The target is a phosphomevalonate dehydratase small subunit-like domain-containing protein from Bacteria, and the binder is a small designed protein of 89 residues.

Target sequence: MTAPQAAETFACHKISGGAASGEVLFSQDDICFYLCDPETGQVIEDGHCLHGVSVSGKILVFPSGKGSSVVQTDGLYQLAMRGNAPKAVVVQHPDTVLVATCIILDVPMVDRVEAAFYEQVKTGDTVQVDASSGVIQLIGRA

Starting binder sequence: NDDDNIKEIRLDIRLDDSDEINELELIQILIDAIEFLIDSFSDGEDELVFKIIIEKRDGDKYTAIKEVKGRIIKKEKGGKLYPEIEILN

Predicted structure:
């Protein structure tokens, strides 16, 4: 029924360079990547809003990382080694552990995304995150 | 004095191991470097500009395998100052 909308863009700030396109997955809860099954990308943390949902290949949007440096680092590393890491990470509150992990593993990461992004983009939409240029582009709505 | 409010630090981290470099070790090295920089703030400084260069031994030379430029800025929230990281390429 609805015609494709014109692409919309949102400014953001680079943390880890690169670009990726994919389906947006919003998390209301902080993410600990150790509590994702590395074989499927599924969040296995009890009570998490994304429990049972795979982060694999997603443009993953969440408030903050959590967990110790060892746990969070190993979690994202194991996902990446199995090809189940998110394609890009969009956060509200970056922390040292997540920043370093994404930089070393070459996972595009941004923060300080315009408020309009959070107002207009929903889980299931397709975006391109261009961390190197500091732009997120809405490509398609679900 | 504006110069007294900005600190600049360059960290050169050399890895002498000629074997394949473990990415988990690199992540931990970078975490430690950033935390060291955060701890390097003094009371009179508002901003720290940094360059972290991680080099690997390649025969008789060191080759850069990762370079991170950025700054750490004190941001105010609720009357408290918190360090915030910005990556500059």
């Amino acid at each position: 029924m609805t015609a494709p909308q014109a692409a919309e863009t949102f400014a953001c700030h680079k943390i880890s360079g690169g670009a990726a396109s994919g389906e947006v997955l919003f998390s209301q809860d902080d993410i600990c990547f150790y509590l994702c099954d590395p074989e499927t990308g599924q969040v296995i943390e009890d009570g998490h809003c994304l429990h049972g949902v795979s982060v694999s290949g997603k443009i993953l949007v969440f408030p903050s990382g959590k967990g110790s440096s060892v746990v969070q680092t190993d979690g994202l590393y194991q996902l990446a080694m199995r090809g189940n890491a998110p394609k890009a990470v969009v956060v509200q509150h970056p922390d040292t552990v997540l920043v370093a992990t994404c930089i070393i593993l070459d996972v595009p990461m941004v923060d300080r995304v315009e408020a309009a992004f959070y107002e207009q983009v929903k889980t299931g939409d397709t975006v391109q995150v261009d961390a190197s240029s500091g732009v997120i582009q809405l490509i398609g709505r679900a | 004095n504006d110069d007294d409010n900005i600190k600049e630090i360059r960290l050169d981290i050399r890895l002498d191991d000629s074997d394949e470099i473990n990415e988990l070790e690199l992540i931990q090295i970078l975490i430690d470097a950033i935390e060291f920089l955060i701890d390097s703030f003094s009371d009179g400084e508002d901003e720290l500009v940094f360059k972290i260069i991680i080099e690997k031994r390649d025969g008789d030379k060191y080759t850069a395998i990762k370079e991170v430029k950025g700054r750490i800025i004190k941001k105010e929230k609720g009357g408290k100052l918190y360090p915030e990281i910005e990556i500059l390429n």

Everything below is computed, not measured: the structures are modelled, and the binding outcomes are predictions based on how a model scores each interface.

### Mutant 1: I87A

The first substitution was in strand 4 of the binder, where Ile87 rested against Lys14 and Ile15 of the target. Alanine keeps the position nonpolar but removes most of the side chain. Computed binding was essentially unchanged, so the starting design remained the parent, the best design so far and the basis for the next mutant. Ala87 still touched the target's Ile15 but no longer reached Lys14. That contact may have contributed little in this design.

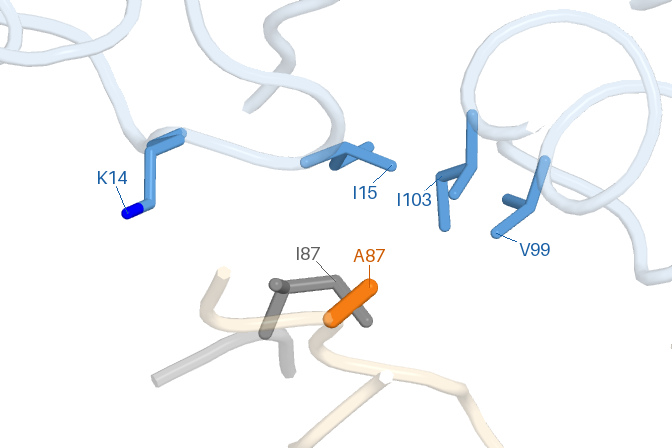
Close-up of I87A, with the old side chain in gray, the new one in orange, and target residues Lys14, Ile15, Val99 and Ile103 in blue. Throughout, dashed lines are the polar contacts of just the one model drawn; some don't hold up in repeat predictions, and the text doesn't count them.

### Mutant 2: E23D and I27L

Both substitutions were in the binder's helix 1. Glu23 lay against the target's Tyr77, Ile104 and Leu105. Ile27 was more deeply involved, packing against Thr73, Ala100, Thr101, Ile104 and Leu105. Each replacement was conservative: a shorter acid at 23, and a differently branched nonpolar residue at 27. Together they were predicted to impair binding severely, and the parent stayed as it was. The model no longer placed the binder on the target with confidence, so there are no new contacts to interpret. The pair was tested together, which leaves the share of each substitution unknown.

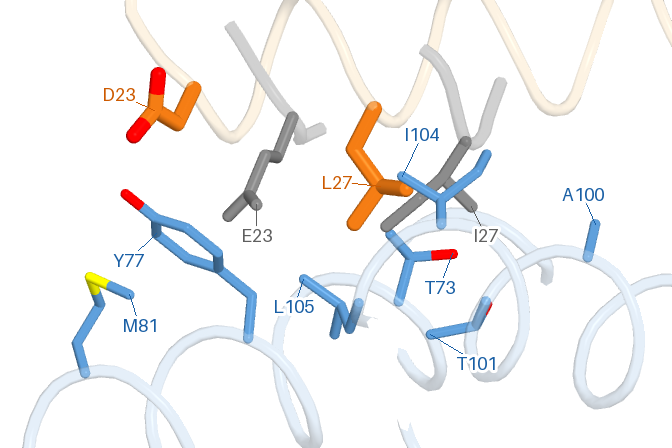
Close-up of E23D and I27L, with target residues Thr73, Tyr77, Met81, Ala100, Thr101, Ile104 and Leu105.

### Mutant 3: N89A

Asn89 sits in the loop at the binder's C-terminal end, where it only grazed the target's Lys14. Alanine removes its polar group. The substitution was expected to leave affinity about where it was, and the parent was kept. Ala89 made the same faint contact with Lys14, while the binder's Glu35, away from the edit, lost its packing against the target's Thr96. With so little contact at position 89 to begin with, there was probably little to lose.

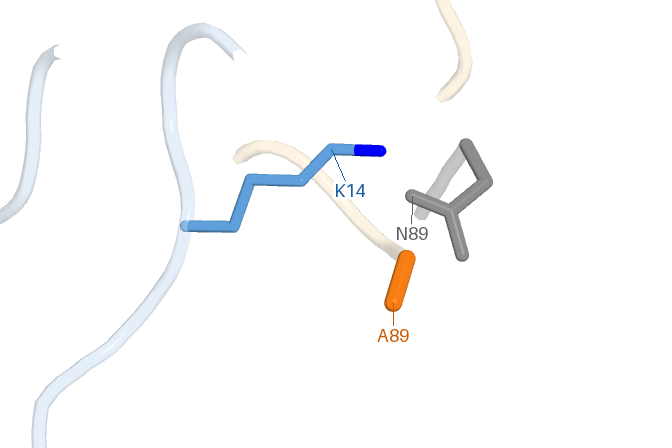
Close-up of N89A, with target residue Lys14.

### Mutant 4: L30R and I38Q

These two substitutions put polar side chains in place of nonpolar ones on helix 1. Leu30 packed against the target's Ala100, Ile103 and Ile104, whereas Ile38 made only slight contact with Thr96. Computed binding went down sharply, and the parent was retained. Again, the model gave no placement it could trust. A charged arginine is a poor match for the nonpolar patch that Leu30 had covered, which may explain much of the loss, but I38Q was never tested separately.

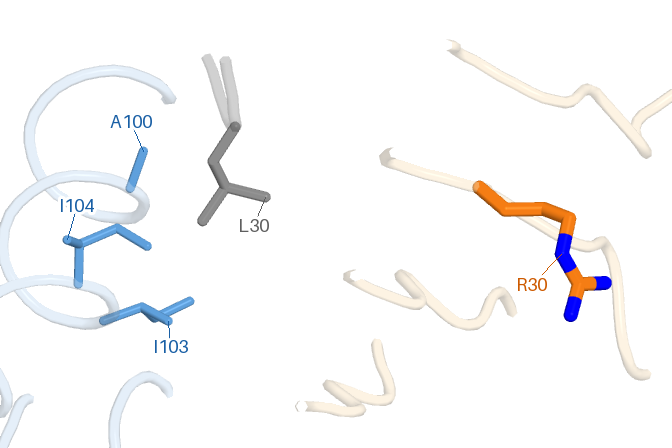
Close-up of L30R, laid onto the earlier design's pose, with target residues Ala100, Ile103 and Ile104.

### Mutant 5: L24M

Leu24, also in helix 1, packed against the ring of the target's Tyr77. Methionine is nonpolar too, and similar in size. The change made no real difference to predicted binding, so leucine stayed in the parent. Met24 kept Tyr77 and added contacts with Thr73 and Asp74. Elsewhere, the binder's Ile87 gained contact with Val99, while its Glu84 lost a salt bridge with Arg112. The similar character of the two side chains probably accounts for the small effect.

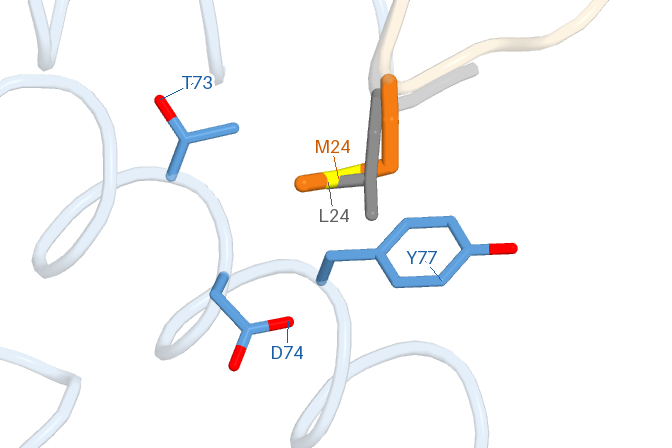
Close-up of L24M, with target residues Thr73, Asp74 and Tyr77.

### Mutant 6: L30V and I31N

Two neighbors in helix 1 changed together. Leu30 packed against the target's Ala100, Ile103 and Ile104; Ile31 packed against Thr96, Val97 and Ala100. Valine is a smaller nonpolar residue, while asparagine brings polarity. This pair was predicted to improve binding, and the mutant became the new parent with both substitutions.

Val30 kept only Ala100, and Asn31 formed a hydrogen bond with the target's Thr73. Asn89 gained a hydrogen bond to the backbone of Ile15, and Ile87 moved onto Val99, although Glu84 lost its salt bridge with Arg112. A polar side chain at 31 may suit the nearby threonines, but the gain belongs to the pair.

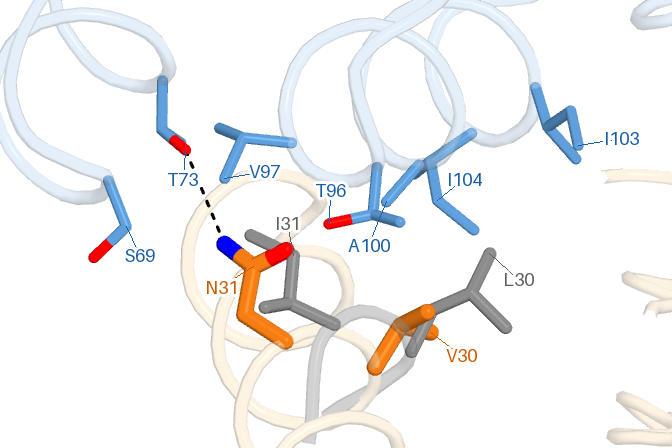
Close-up of L30V and I31N, with target residues Ser69, Thr73, Thr96, Val97, Ala100, Ile103 and Ile104.

### Mutant 7: E23P

In the new parent, Glu23 of helix 1 touched the target's Ile104 and Leu105. Proline removes the negative charge and leaves a compact, nonpolar side chain. Computed binding went up, and E23P was carried forward, joining L30V and I31N in the parent. Pro23 now packed against Tyr77, while the hydrogen bond between Asn31 and Thr73 disappeared. An uncharged residue may simply be a better neighbor for this largely nonpolar part of the target.

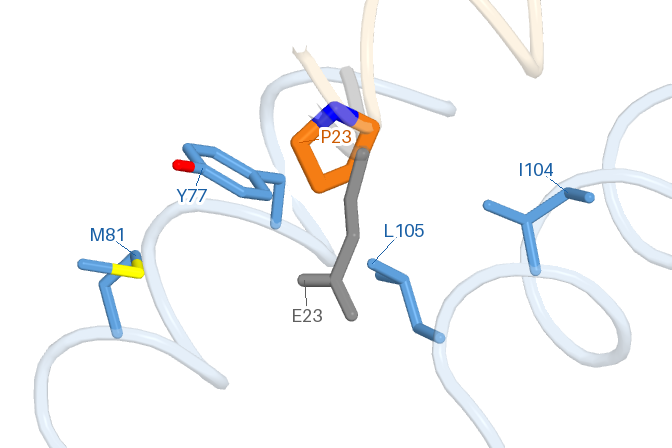
Close-up of E23P, with target residues Tyr77, Met81, Ile104 and Leu105.

### Mutant 8: L88A and N89S

This mutant changed the binder's final loop. Leu88 brushed His13 and Arg112 of the target, and Asn89 packed on Ile15 while hydrogen-bonding to its backbone. The combination was expected to reduce affinity greatly, and the parent was unchanged.

Ala88 made only light contact with His13 and Lys14. Ser89 formed new hydrogen bonds with His13 and the backbone of Lys14, but lost Ile15. Nearby, Glu86 gave up its salt bridge with Arg112. Losing that pairing of opposite charges may have outweighed the new bonds, though the two substitutions cannot be told apart.

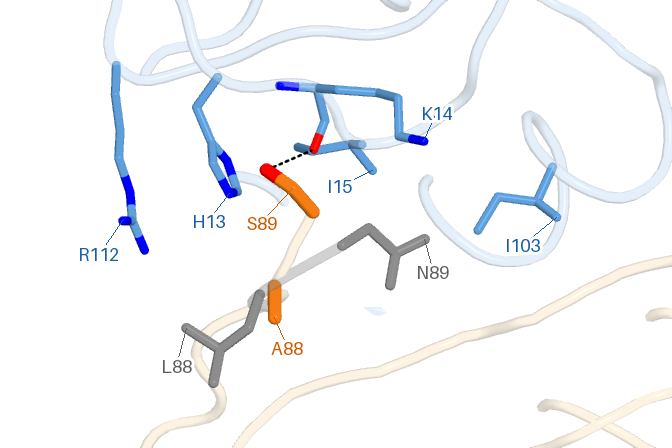
Close-up of L88A and N89S, with target residues His13, Lys14, Ile15, Ile103 and Arg112.

### Mutant 9: I87V

Position 87 in strand 4 came up again, now in a parent where Ile87 packed against the target's Val99. Valine is only slightly smaller. Even so, the substitution was predicted to impair binding, and isoleucine was kept. Val87 still packed against Val99, and its backbone gained a hydrogen bond with Arg112. The contacts do not explain the drop, and size alone is not a safe answer, since the smaller alanine had changed little in the starting design.

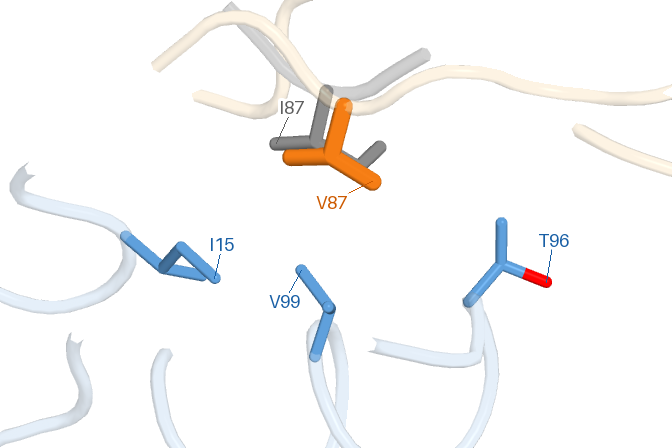
Close-up of I87V, with target residues Ile15, Thr96 and Val99.

### Mutant 10: K66D

Lys66, in strand 3, formed a salt bridge with the target's Asp106, hydrogen-bonded to the backbone of Ile103 and packed against that same residue. Aspartate reverses its charge. Computed binding fell, and the lysine stayed. Asp66 still touched Ile103, but the hydrogen bond was gone and two negative charges now sat close together. Repulsion where there had been attraction is the likely reason.

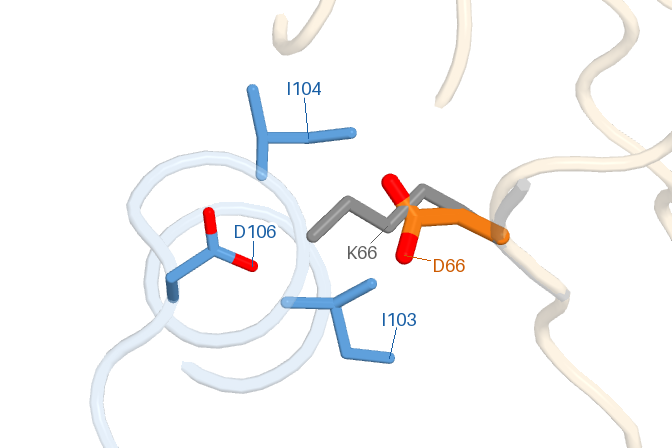
Close-up of K66D, with target residues Ile103, Ile104 and Asp106.

### Mutant 11: D39E

Asp39 lies in helix 1 and had no steady contact with the target. Glutamate is slightly longer and carries the same negative charge. Predicted affinity hardly moved, and the parent was left alone. Glu39 made no steady contact either, so a neutral result fits a position outside the interface.

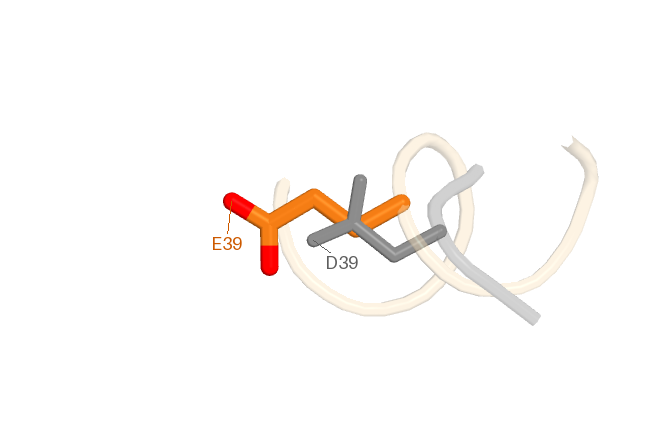
Close-up of D39E, with no target residue close enough to be drawn.

### Mutant 12: P23K and I34E

Here two nonpolar residues of helix 1 became charged. Pro23 packed against the target's Tyr77, and Ile34 against Thr96. The double mutant was expected to bind less well, and neither substitution was kept. Lys23 left Tyr77 for Ile104 and Leu105, while Glu34 made only weak contact with Thr96. Charged side chains seem ill suited to these contacts, but the result does not show which substitution mattered more.

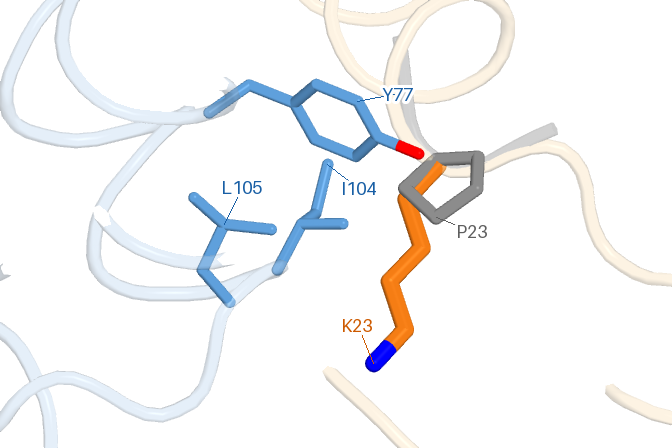
Close-up of P23K, with target residues Tyr77, Ile104 and Leu105.

### Mutant 13: I34L and K77E

Ile34 again packed against the target's Thr96, this time facing replacement by leucine, a nonpolar residue of equal size but different shape. The second substitution reversed the charge of Lys77, a strand 3 residue with no steady target contact. Computed binding dropped steeply, and the parent remained. Leu34 still packed against Thr96, Glu77 touched nothing steadily, and Asn31 even gained hydrogen bonds to Thr96 and the backbone of Val97. The contacts offer no explanation for so large a loss.

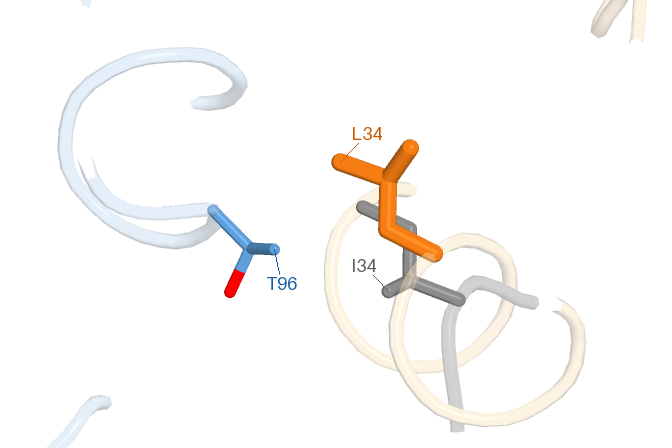
Close-up of I34L, with target residue Thr96.

### Mutant 14: K77E

This mutant carried the charge reversal at Lys77 alone, away from any steady target contact. Predicted binding stayed level, and lysine was retained. Glu77 also remained clear of the target. This points to I34L, alone or in combination with K77E, as the source of the previous mutant's loss.

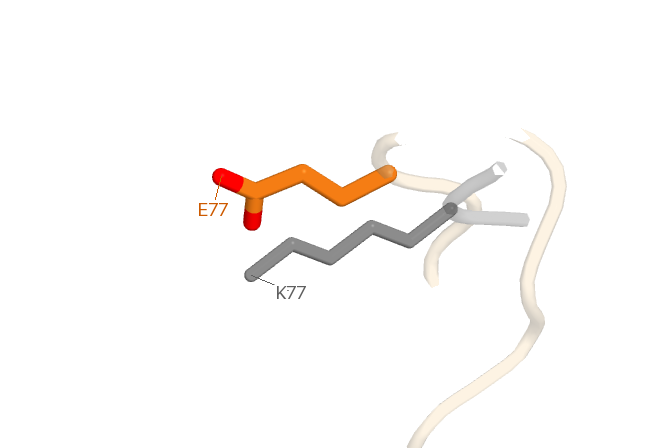
Close-up of K77E, with no target residue close enough to be drawn.

### Mutant 15: K77E and I87V

The same distant charge reversal was now paired with valine at 87, where Ile87 packed against the target's Val99. Together they were predicted to weaken binding, and the parent did not change. Val87 kept its contact with Val99, and Glu77 made none that was steady. Since K77E alone had been neutral and I87V alone unfavorable, valine is the likelier cause, although the contacts still do not show why.

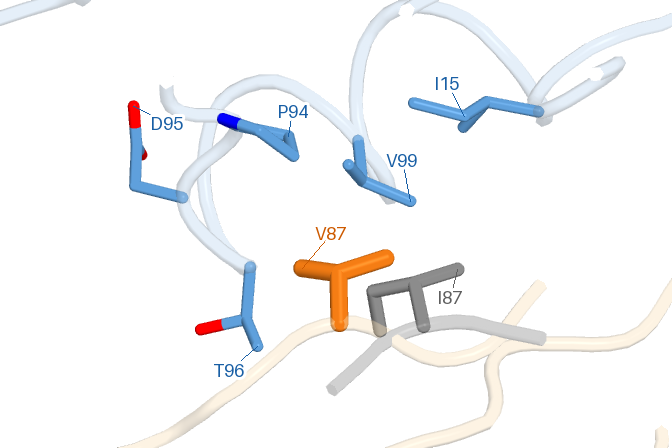
Close-up of I87V, with target residues Ile15, Pro94, Asp95, Thr96 and Val99.

### Mutant 16: N31S

Asn31 in helix 1 lightly touched Ser69, Thr73, Thr96, Val97 and Ala100 of the target. Serine is also polar, but shorter. The substitution was expected to reduce affinity drastically, so asparagine stayed. Ser31 kept only faint contact with Thr96, Val97 and Ala100. Farther away, Lys66 lost its packing on Ile103 and Asn89 its packing on Ile15, despite a new hydrogen bond from Glu35 to Thr96. The shorter side chain probably could not reach as much of the target.

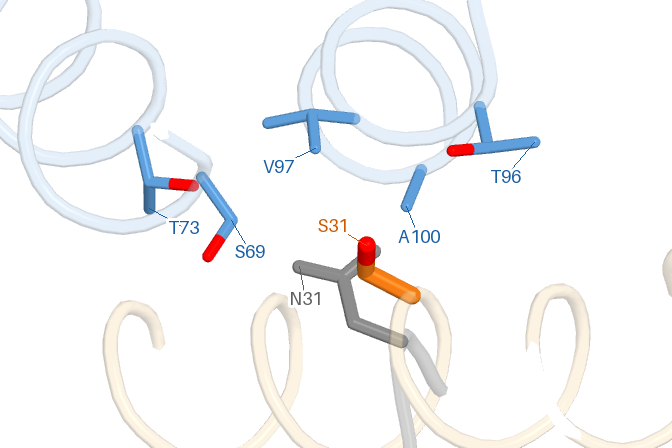
Close-up of N31S, with target residues Ser69, Thr73, Thr96, Val97 and Ala100.

### The best design

The best design was the E23P mutant, which combines E23P, L30V and I31N. Its computed binding was far better than that of the starting design.

Final binder sequence: NDDDNIKEIRLDIRLDDSDEINPLELIQIVNDAIEFLIDSFSDGEDELVFKIIIEKRDGDKYTAIKEVKGRIIKKEKGGKLYPEIEILN

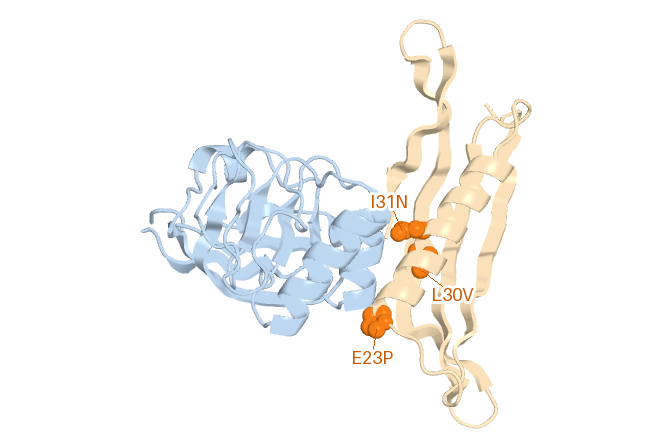
The whole final complex, with the target in pale blue, the binder in pale orange, and the side chains that differ from the start as orange spheres.

### What this target wants from a binder

The predictions favor a mostly nonpolar helix 1 against the target's Thr73, Tyr77, Thr96, Ala100, Ile104 and Leu105. Leu24, Leu26, Ile27, Val30 and Ile34 carry that surface. Position 24 accepted methionine, but Ile34 looked sensitive even to leucine. Ile27 deserves caution as well, though its only test came with E23D. At position 30, valine appeared in a favorable pair and arginine in a very unfavorable one.

Proline was favored over glutamate at 23. At 31, asparagine was clearly favored over serine, while its advantage over isoleucine was seen only alongside L30V.

At the edges, charge should complement the target: a positive residue at 66 facing Asp106 and, less directly tested, a negative one at 86 facing Arg112. Isoleucine is the safer choice at 87, since valine did worse in the later parent, even though alanine was neutral at the start. Asn89 is worth keeping when it bonds to Ile15, although the serine test there also changed Leu88.

The predictions advise against placing charge on the nonpolar helix face, setting like charges together, or assuming that a similar side chain will behave the same. Positions 39 and 77, away from the target, offered little to gain in the changes tried.